Scientist: The target is interleukin-1 receptor-associated kinase-a from Plakobranchidae, possibly just one domain of it: MYSLNKGKTMSSSQWGSLSSGSKTKAKDSIANKSLCEIDYSVTLALIRNMDCDNGWIELASKCQYIAQQIFRLKEMRYKPNGSPTDTLLWELGCEGYKVKDLYEKLKEIRRLREVEILEEYGNVSDF

The starting nanobody, numbered sequentially along its chain, is: EVQLQASGGGFVQPGGSLRLSCAASGSLFKYLDMGWFRQAPGKEREFVSAISSSSSGSSYYADSVKGRFTISRDNSKNTVYLQMNSLRAEDTATYYCAPVLNIRSRYGADYWGQGTQVTVSS

Predicted starting complex, target first:
């Protein structure tokens, strides 16, 4: 919630504290991480192509977004720092989606670049 | 996570050259578009240059620096560079590197490291 759609300035030290105190148990794996808790660099890497080629539309459809919700997300591109993909990922995280759920959806829609990003963020064996 | 450190600034006479470096941490650097921005005292931060993460490596420049500055990147070193030639007094500013949200609109992410000072004065 503090990592997305922030204003124009943010020190890098603030988002680094999320990893503090974490344990490497199976339930704490990257695959089980909420989409609201992923590193900002991961979000930026995912957004890059998905906003440009409108890949977020198919992702939203696979996550059962209806046309009205997709239209609302499309309007995000007209806001300063607005991103339909970023907004979608945040909303999915708020609905309980984990990194592993996103990974499976991206595979279903054949977004191989974004699948690779998640595999580099986490461990392939965790998915 | 990405930590960004800009360096290479300094004092230079007009017509001189400097090369700025921005070292990034993390494994995802190769997926990020990167940019240089600058801010003079009392002015808003402005776009200087950006370089795409794509294999073509497309580069973008503000009109005020086109032909004088060259951006490049080295993914093996997680580093982006800005070669600044033919420097002018109006290039005096603190220079920042940041990931770019939209390379075509030249809008930087809200994720800024410390900058490096460039001062051009006779």
């Amino acid at each position: 919630m503090y990592s997305l759609n922030k204003g124009k300035t943010m020190s890098s030290s603030q988002w680094g504290s999320l990893s503090s105190g974490s344990k490497t148990k199976a339930k704490d794996s990257i695959a089980n991480k909420s989409l609201c808790e992923i590193d900002y660099s991961v979000t930026l890497a995912l957004i890059r192509n998905m906003d440009c080629d409108n890949g977020w539309i198919e992702l939203a459809s696979k996550c059962q977004y209806i046309a009205q919700q997709i239209f609302r997300l499309k309007e995000m591109r007209y806001k300063p720092n607005g991103s339909p993909t970023d907004t979608l990922l945040w909303e999915l995280g708020c609905e309980g989606y984990k990194v592993k759920d996103l990974y499976e959806k991206l595979k279903e829609i054949r977004r191989l670049r974004e699948v690779e990003i998640l595999e580099e963020y986490g461990n392939v064996s965790d998915f | 996570e990405v930590q960004l450190q800009a360096s290479g600034g300094g004092f230079v006479q007009p017509g001189g050259s400097l090369r700025l470096s921005c070292a990034a941490s993390g494994s995802l650097f190769k997926y990020l578009d990167m940019g240089w921005f600058r801010q003079a005292p009392g002015k808003e931060r402005e776009f200087v240059s950006a370089i795409s993460s794509s294999s073509s490596g497309s580069s973008y420049y503000a009109d005020s620096v086109k032909g004088r500055f060259t951006i490049s990147r080295d993914n093996s070193k997680n580093t982006v560079y800005l070669q600044m030639n033919s420097l002018r007094a109006e290039d005096t500013a603190t220079y920042y590197c940041a990931p770019v949200l939209n390379i075509r609109s030249r809008y930087g992410a809200d994720y800024w490291g410390q900058g490096t000072q460039v001062t051009v004065s006779s």

Every structure and binding effect we discuss is computed rather than measured.

For the first trial, judge the L32F variant: does predicted binding to the target drop?

Colleague: Yes, it drops sharply. The binder's L32, in CDR1, rests against the target's helical residues L44 and A45, and with phenylalanine there no reliable pose emerges. A rigid, larger ring may not fit so close to the helix. The starting design remains the incumbent, our best so far.

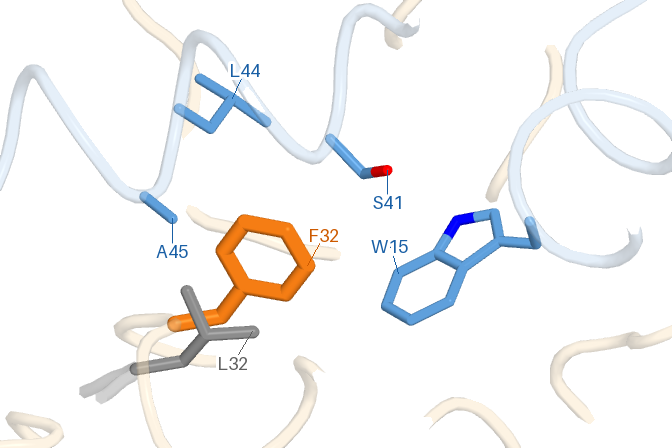
L32F beside target residues W15, S41, L44 and A45, with the old side chain in gray, the new one in orange and the target's residues in blue. Each close-up shows one of several predicted models, with close polar atoms joined by dashes; the text counts only contacts that most of the models share.

Scientist: Would swapping the incumbent for the L28P/Y31F/Y107R variant improve our hit?

Colleague: No, it's predicted to be a lateral change, so the incumbent stays. In CDR1, proline trades leucine's contact with target V42 for S41 and A45. F31 keeps tyrosine's backbone hydrogen bond to target R113 and still lies against E116 and I117, but loses the hydrogen bonds to E116 and E120. In CDR3, R107 gives up target N81 and only grazes C36. The pose moves, and the binder's E1 gains a hydrogen bond to the backbone of target Y40. Gains and losses may be cancelling.

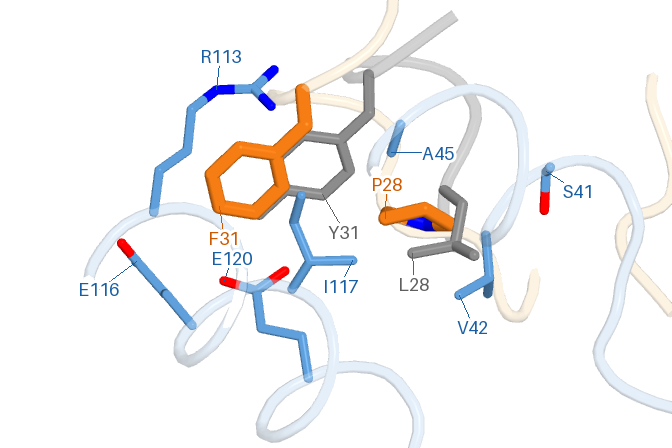
Y31F and L28P with target residues S41, V42, A45, R113, E116, I117 and E120.

Scientist: Suppose someone swapped in Y31L. Would that be an upgrade for binding?

Colleague: No, a large predicted downgrade. The binder's Y31 lies across target E116, I117 and E120 and hydrogen-bonds to both glutamates. With leucine, the binder finds no convincing placement. Since the phenylalanine variant manages without a hydroxyl, the missing ring is the likelier problem.

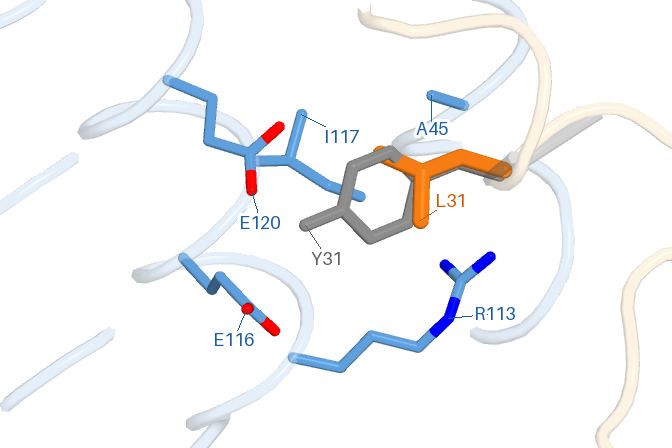
Y31L, laid onto the earlier design's pose, with target residues A45, R113, E116, I117 and E120.

Scientist: Is the G108K variant a weaker or stronger partner for the target?

Colleague: Stronger, the predictions suggest. This CDR3 glycine makes no lasting target contact, whereas lysine's long side chain reaches N81 in a target loop. The binder also repositions: its E1 settles against target Y40 and hydrogen-bonds to that backbone, and its D110 gains a hydrogen bond to Y40 too. The benefit may come as much from that adjustment as from the lysine's own contact. This becomes the incumbent.

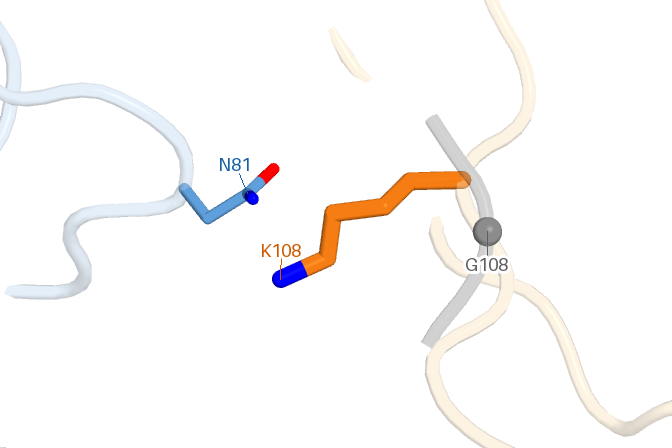
G108K with target residue N81.

Scientist: Is this binder improved by L28H?

Colleague: It appears not; predicted binding worsens greatly. The binder's L28 makes a hydrophobic contact with target V42, and the histidine variant yields no dependable pose. A flat, polar ring is probably a poor partner for that valine.

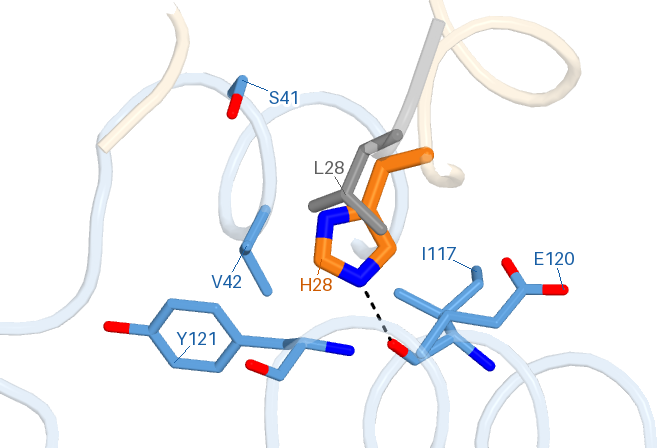
L28H with target residues S41, V42, I117, E120 and Y121.

Scientist: Judge Y31I: does predicted binding drop?

Colleague: Yes, steeply. In the incumbent, Y31 hydrogen-bonds to target E116 and the R113 backbone while covering I117 and E120. Isoleucine, like leucine, leaves the complex without a credible arrangement. Being hydrophobic seems insufficient here; this stretch of helix may need a broad, flat side chain.

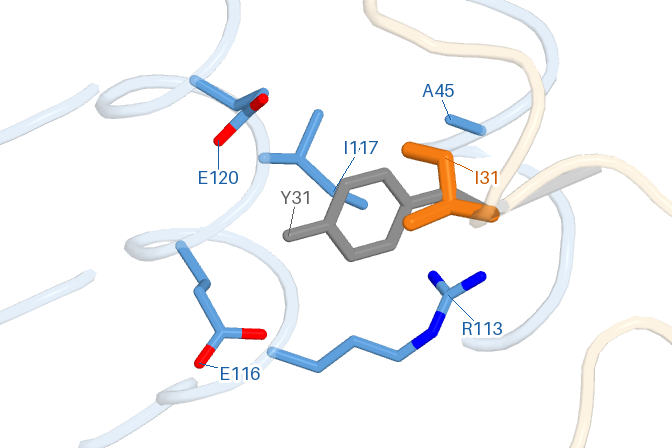
Y31I, laid onto the earlier design's pose, with target residues A45, R113, E116, I117 and E120.

Scientist: Would replacing the incumbent with the L28P variant improve our hit?

Colleague: No, a major setback in the predictions. Proline replaces the leucine that touches target V42, and no trustworthy pose results. It may constrain CDR1 awkwardly, but it was tolerated alongside Y31F/Y107R, before G108K came in. Its cost therefore seems to depend on the surrounding sequence, in a way the contacts don't explain.

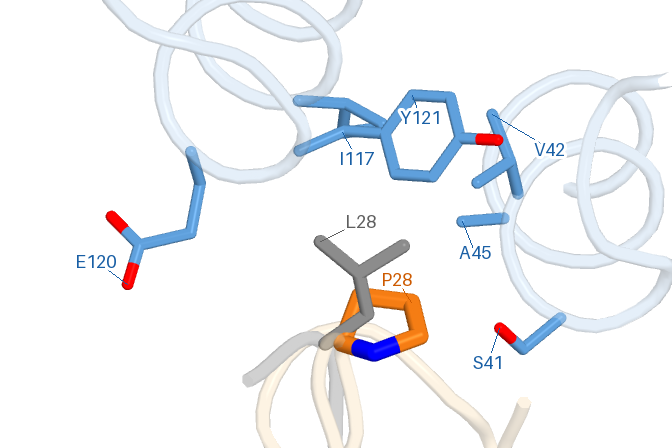
L28P, laid onto the earlier design's pose, with target residues S41, V42, A45, I117, E120 and Y121.

Scientist: Suppose we put in L28I/Y31F/D110A. Would that be an upgrade?

Colleague: Yes, a predicted upgrade, and the new incumbent. Where leucine touches only target V42, I28 reaches S41, V42, E120 and Y121, bridging two helical segments. F31 loses the hydrogen bond to target E116 but keeps the one to the R113 backbone and lies over E116, I117 and E120. In CDR3, A110 leaves target Y40 for L44.

As the pose adjusts, the binder's K30 forms a salt bridge with target E116 and its E1 hydrogen-bonds to S41, while its L32, P99 and L101 lose their packing against L44. With the mutations arriving together, none can take the credit alone.

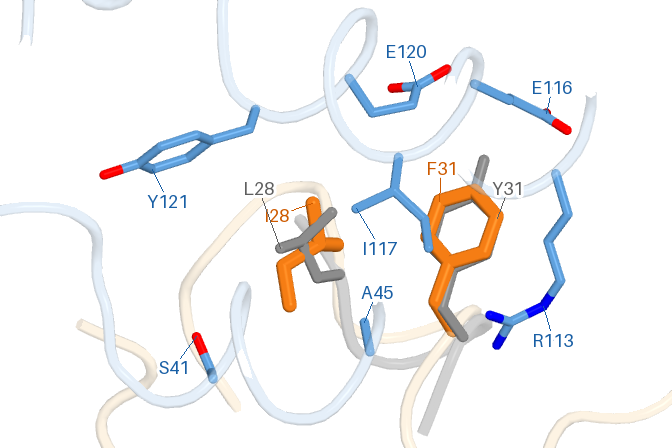
Y31F and L28I with target residues S41, A45, R113, E116, I117, E120 and Y121.

Scientist: Is the L32V/S52L/K108N variant a weaker or stronger partner?

Colleague: Much weaker, by prediction, with no well-defined pose. Valine shortens the side chain that meets target S41 and A45. Leucine in CDR2 removes the hydroxyl with which the binder's S52 hydrogen-bonds to target R48. Asparagine replaces a lysine that now only brushes target N81. Either of the first two looks costly, but this trial can't separate them.

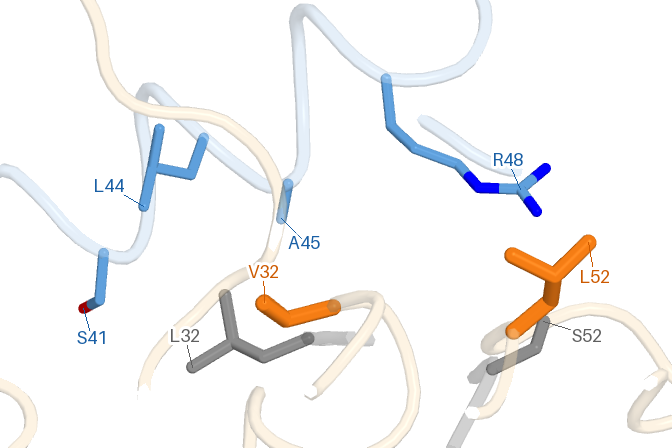
L32V and S52L with target residues S41, L44, A45 and R48.

Scientist: Is the binder improved by I28T?

Colleague: Apparently not; modelled binding is far worse. Threonine keeps target V42 and hydrogen-bonds to S41, but loses isoleucine's reach to E120 and Y121. The binder shifts, its L32 and L101 regaining target L44 while its E1 loses a hydrogen bond to S41. Threonine branches like isoleucine, so the shortfall is probably in size and hydrophobic surface.

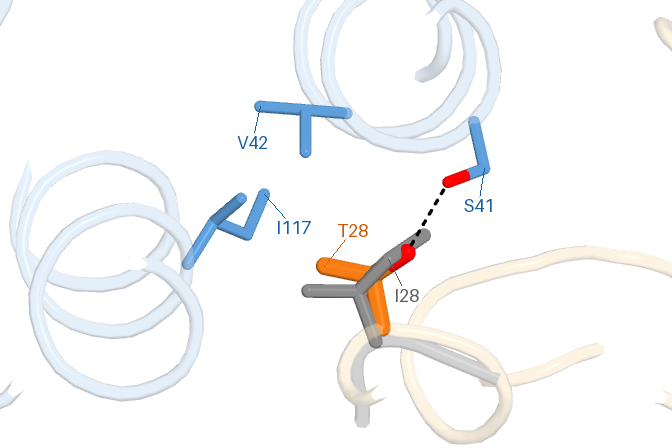
I28T, with the old binder laid onto the new pose, beside target residues S41, V42 and I117.

Scientist: Judge I28P: does computed binding fall?

Colleague: Yes, a long way. Proline still touches target S41 and V42, but not E120 or Y121. Again the pose moves, the binder's L101 picks up target L44, and its E1 loses a hydrogen bond to S41. The parallel with threonine suggests that this design relies on position 28 spanning both helical segments.

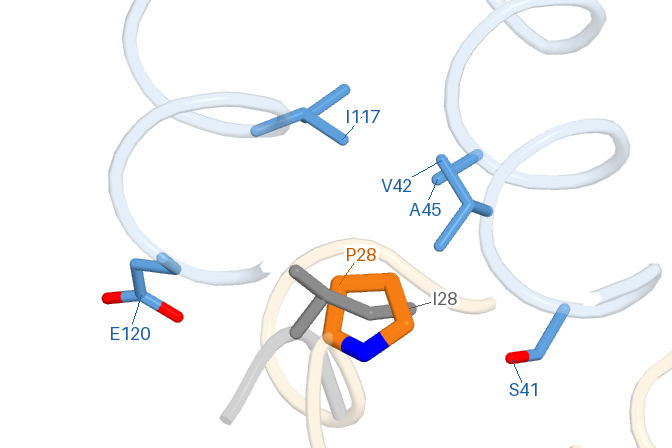
I28P, with the old binder laid onto the new pose, beside target residues S41, V42, A45, I117 and E120.

Scientist: Would trading the incumbent for the F31H variant improve our hit?

Colleague: No, a severe predicted setback. Histidine retains the target's R113 backbone hydrogen bond and I117 contact, and adds a hydrogen bond to E120, but no longer packs against E116 and E120. The binder's E1 also loses a hydrogen bond to target S41. CDR3 gains contacts with target L44 and the R77 backbone, seemingly not enough to compensate. I infer that the larger six-membered ring matters more here than a polar bond.

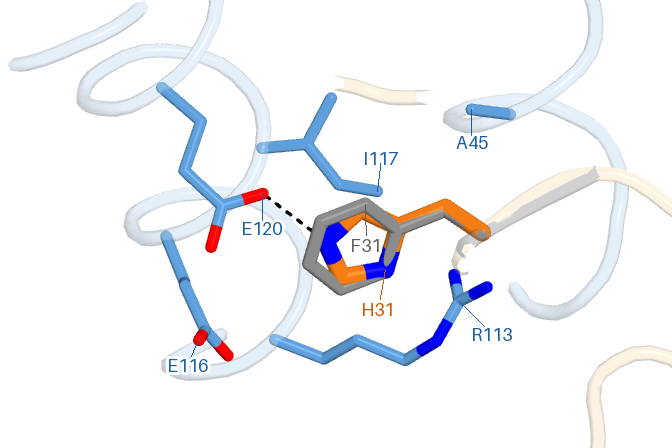
F31H, with the old binder laid onto the new pose, beside target residues A45, R113, E116, I117 and E120.

Scientist: Suppose someone swapped in S27N. An upgrade for binding?

Colleague: No, more of a wash in the predictions. This CDR1 serine hydrogen-bonds to the backbone of target E120, whereas asparagine simply leans on that residue. The binder's P99 and L101 also gain contact with target L44. The serine's bond seems replaceable, but the incumbent keeps its place.

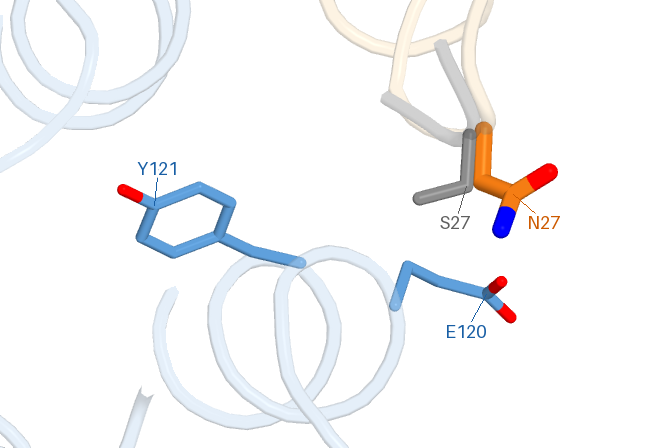
S27N with target residues E120 and Y121.

Scientist: Is the D33S variant a weaker or stronger partner?

Colleague: Far weaker, it appears from the modelling. The binder's D33, in CDR1, sits against target R48 and forms a salt bridge with it. Serine is shorter and uncharged, and the variant has no convincing pose. That charge pair is probably an anchor for the interface.

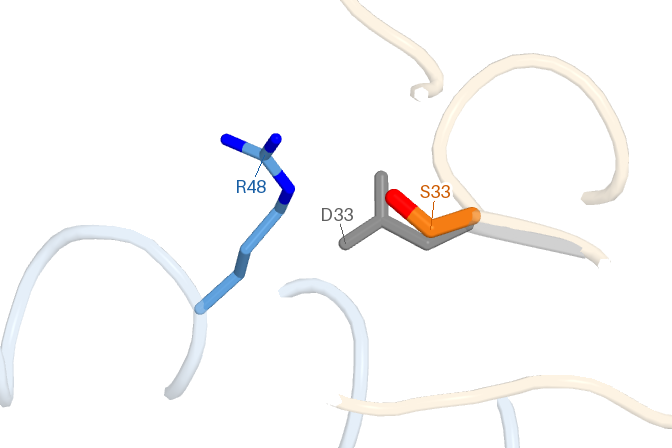
D33S, laid onto the earlier design's pose, with target residue R48.

Scientist: Is the incumbent improved by I28R/L101R/R104M?

Colleague: It appears not; predicted binding deteriorates badly, and no reliable pose is found. One arginine replaces the isoleucine nestled among target S41, V42, E120 and Y121. In CDR3, another replaces a leucine that skims target Y40 and L44, and methionine replaces an arginine touching target C52. A long, charged residue at 28 is a plausible culprit given that position's sensitivity, but it isn't isolated here.

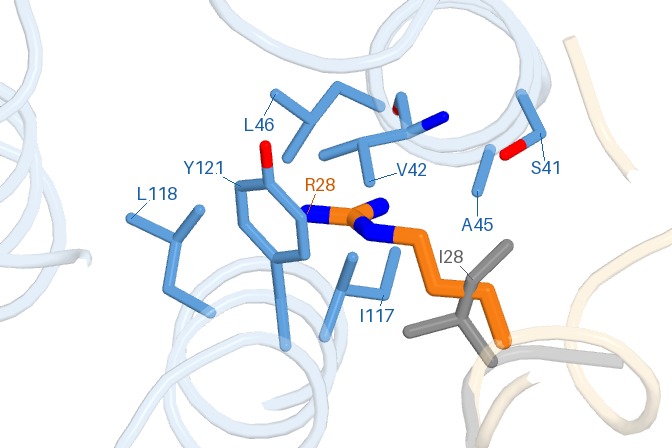
I28R, laid onto the earlier design's pose, with target residues S41, V42, A45, L46, I117, L118 and Y121.

Scientist: Judge L101M: does predicted binding drop?

Colleague: No, it holds steady. The binder's L101 has only glancing contact with target Y40 and L44. Flexible methionine settles onto L44, and the pose shifts so that the binder's A110 meets target Y40. Either hydrophobic side chain seems adequate, and the incumbent is unchanged.

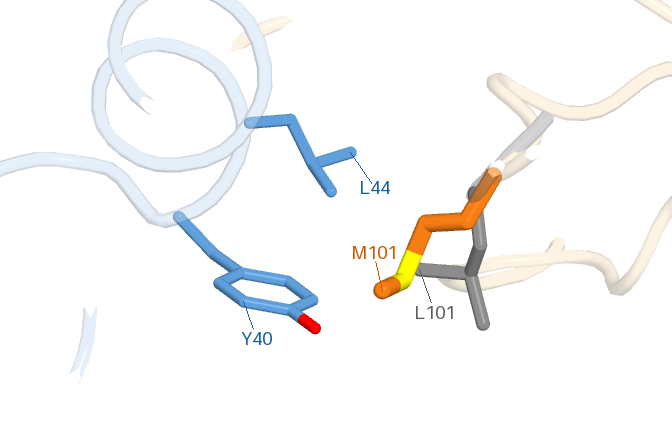
L101M with target residues Y40 and L44.

Scientist: Would swapping the incumbent for the Y111L variant improve our hit?

Colleague: Yes, a predicted improvement, and it takes over as incumbent. The CDR3 tyrosine contacts target Y40, while leucine contacts both Y40 and S41. The binder's P99 and L101 now pack against target L44, and L101 also reaches I47, though A110 lets go of L44. The smaller side chain may let CDR3 sit more snugly along the helix.

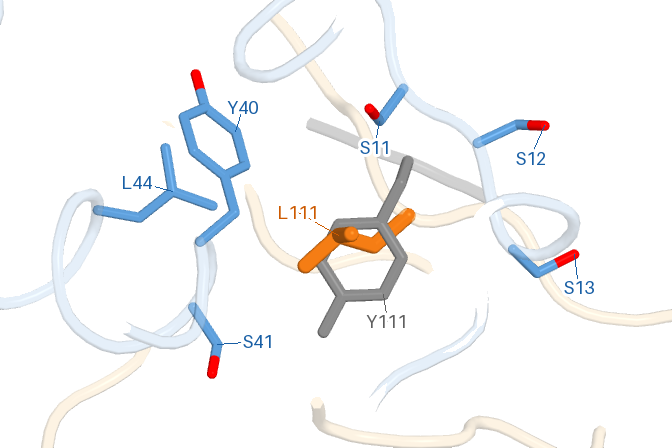
Y111L, with the old binder laid onto the new pose, beside target residues S11, S12, S13, Y40, S41 and L44.

Scientist: Which design comes out best overall?

Colleague: That one, carrying L28I/Y31F/G108K/D110A/Y111L. It is predicted to bind far better than the start, with a confidently modelled interface. Its sequence is: EVQLQASGGGFVQPGGSLRLSCAASGSIFKFLDMGWFRQAPGKEREFVSAISSSSSGSSYYADSVKGRFTISRDNSKNTVYLQMNSLRAEDTATYYCAPVLNIRSRYKAALWGQGTQVTVSS

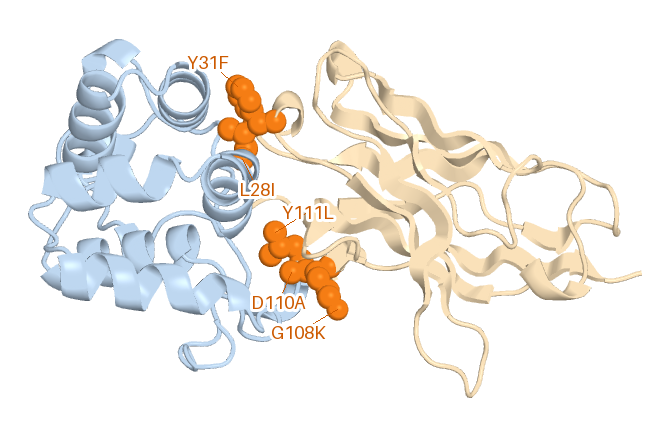
The whole final complex, with the target in pale blue, the binder in pale orange and the side chains that differ from the start as orange spheres.

Scientist: So what does this target want from a binder?

Colleague: The predictions favor a CDR1 that spans two helical segments, target Y40 to R48 and R113 to Y121. Binder position 28 does best with a branched hydrophobic side chain, with isoleucine reaching from target V42 to Y121. Position 31 needs phenylalanine or tyrosine over target E116, I117 and E120, with the binder's K30 pairing with E116 nearby. Leucine suits position 32, against target A45, and D33 should keep its salt bridge to target R48, supported by hydrogen bonds from the binder's S52 and S53.

In CDR3, the predictions favor modest hydrophobic side chains at 99, 101, 110 and 111, covering target Y40, L44 and I47, with the binder's E1 hydrogen-bonding to Y40 and S41 alongside. Lysine is preferred to glycine at 108, although it has no firm contact in the final model. There is some freedom at 27 and 101.

They argue against polar residues and usually proline at 28, against leucine, isoleucine or histidine at 31, against phenylalanine at 32, and against removing the negative charge at 33.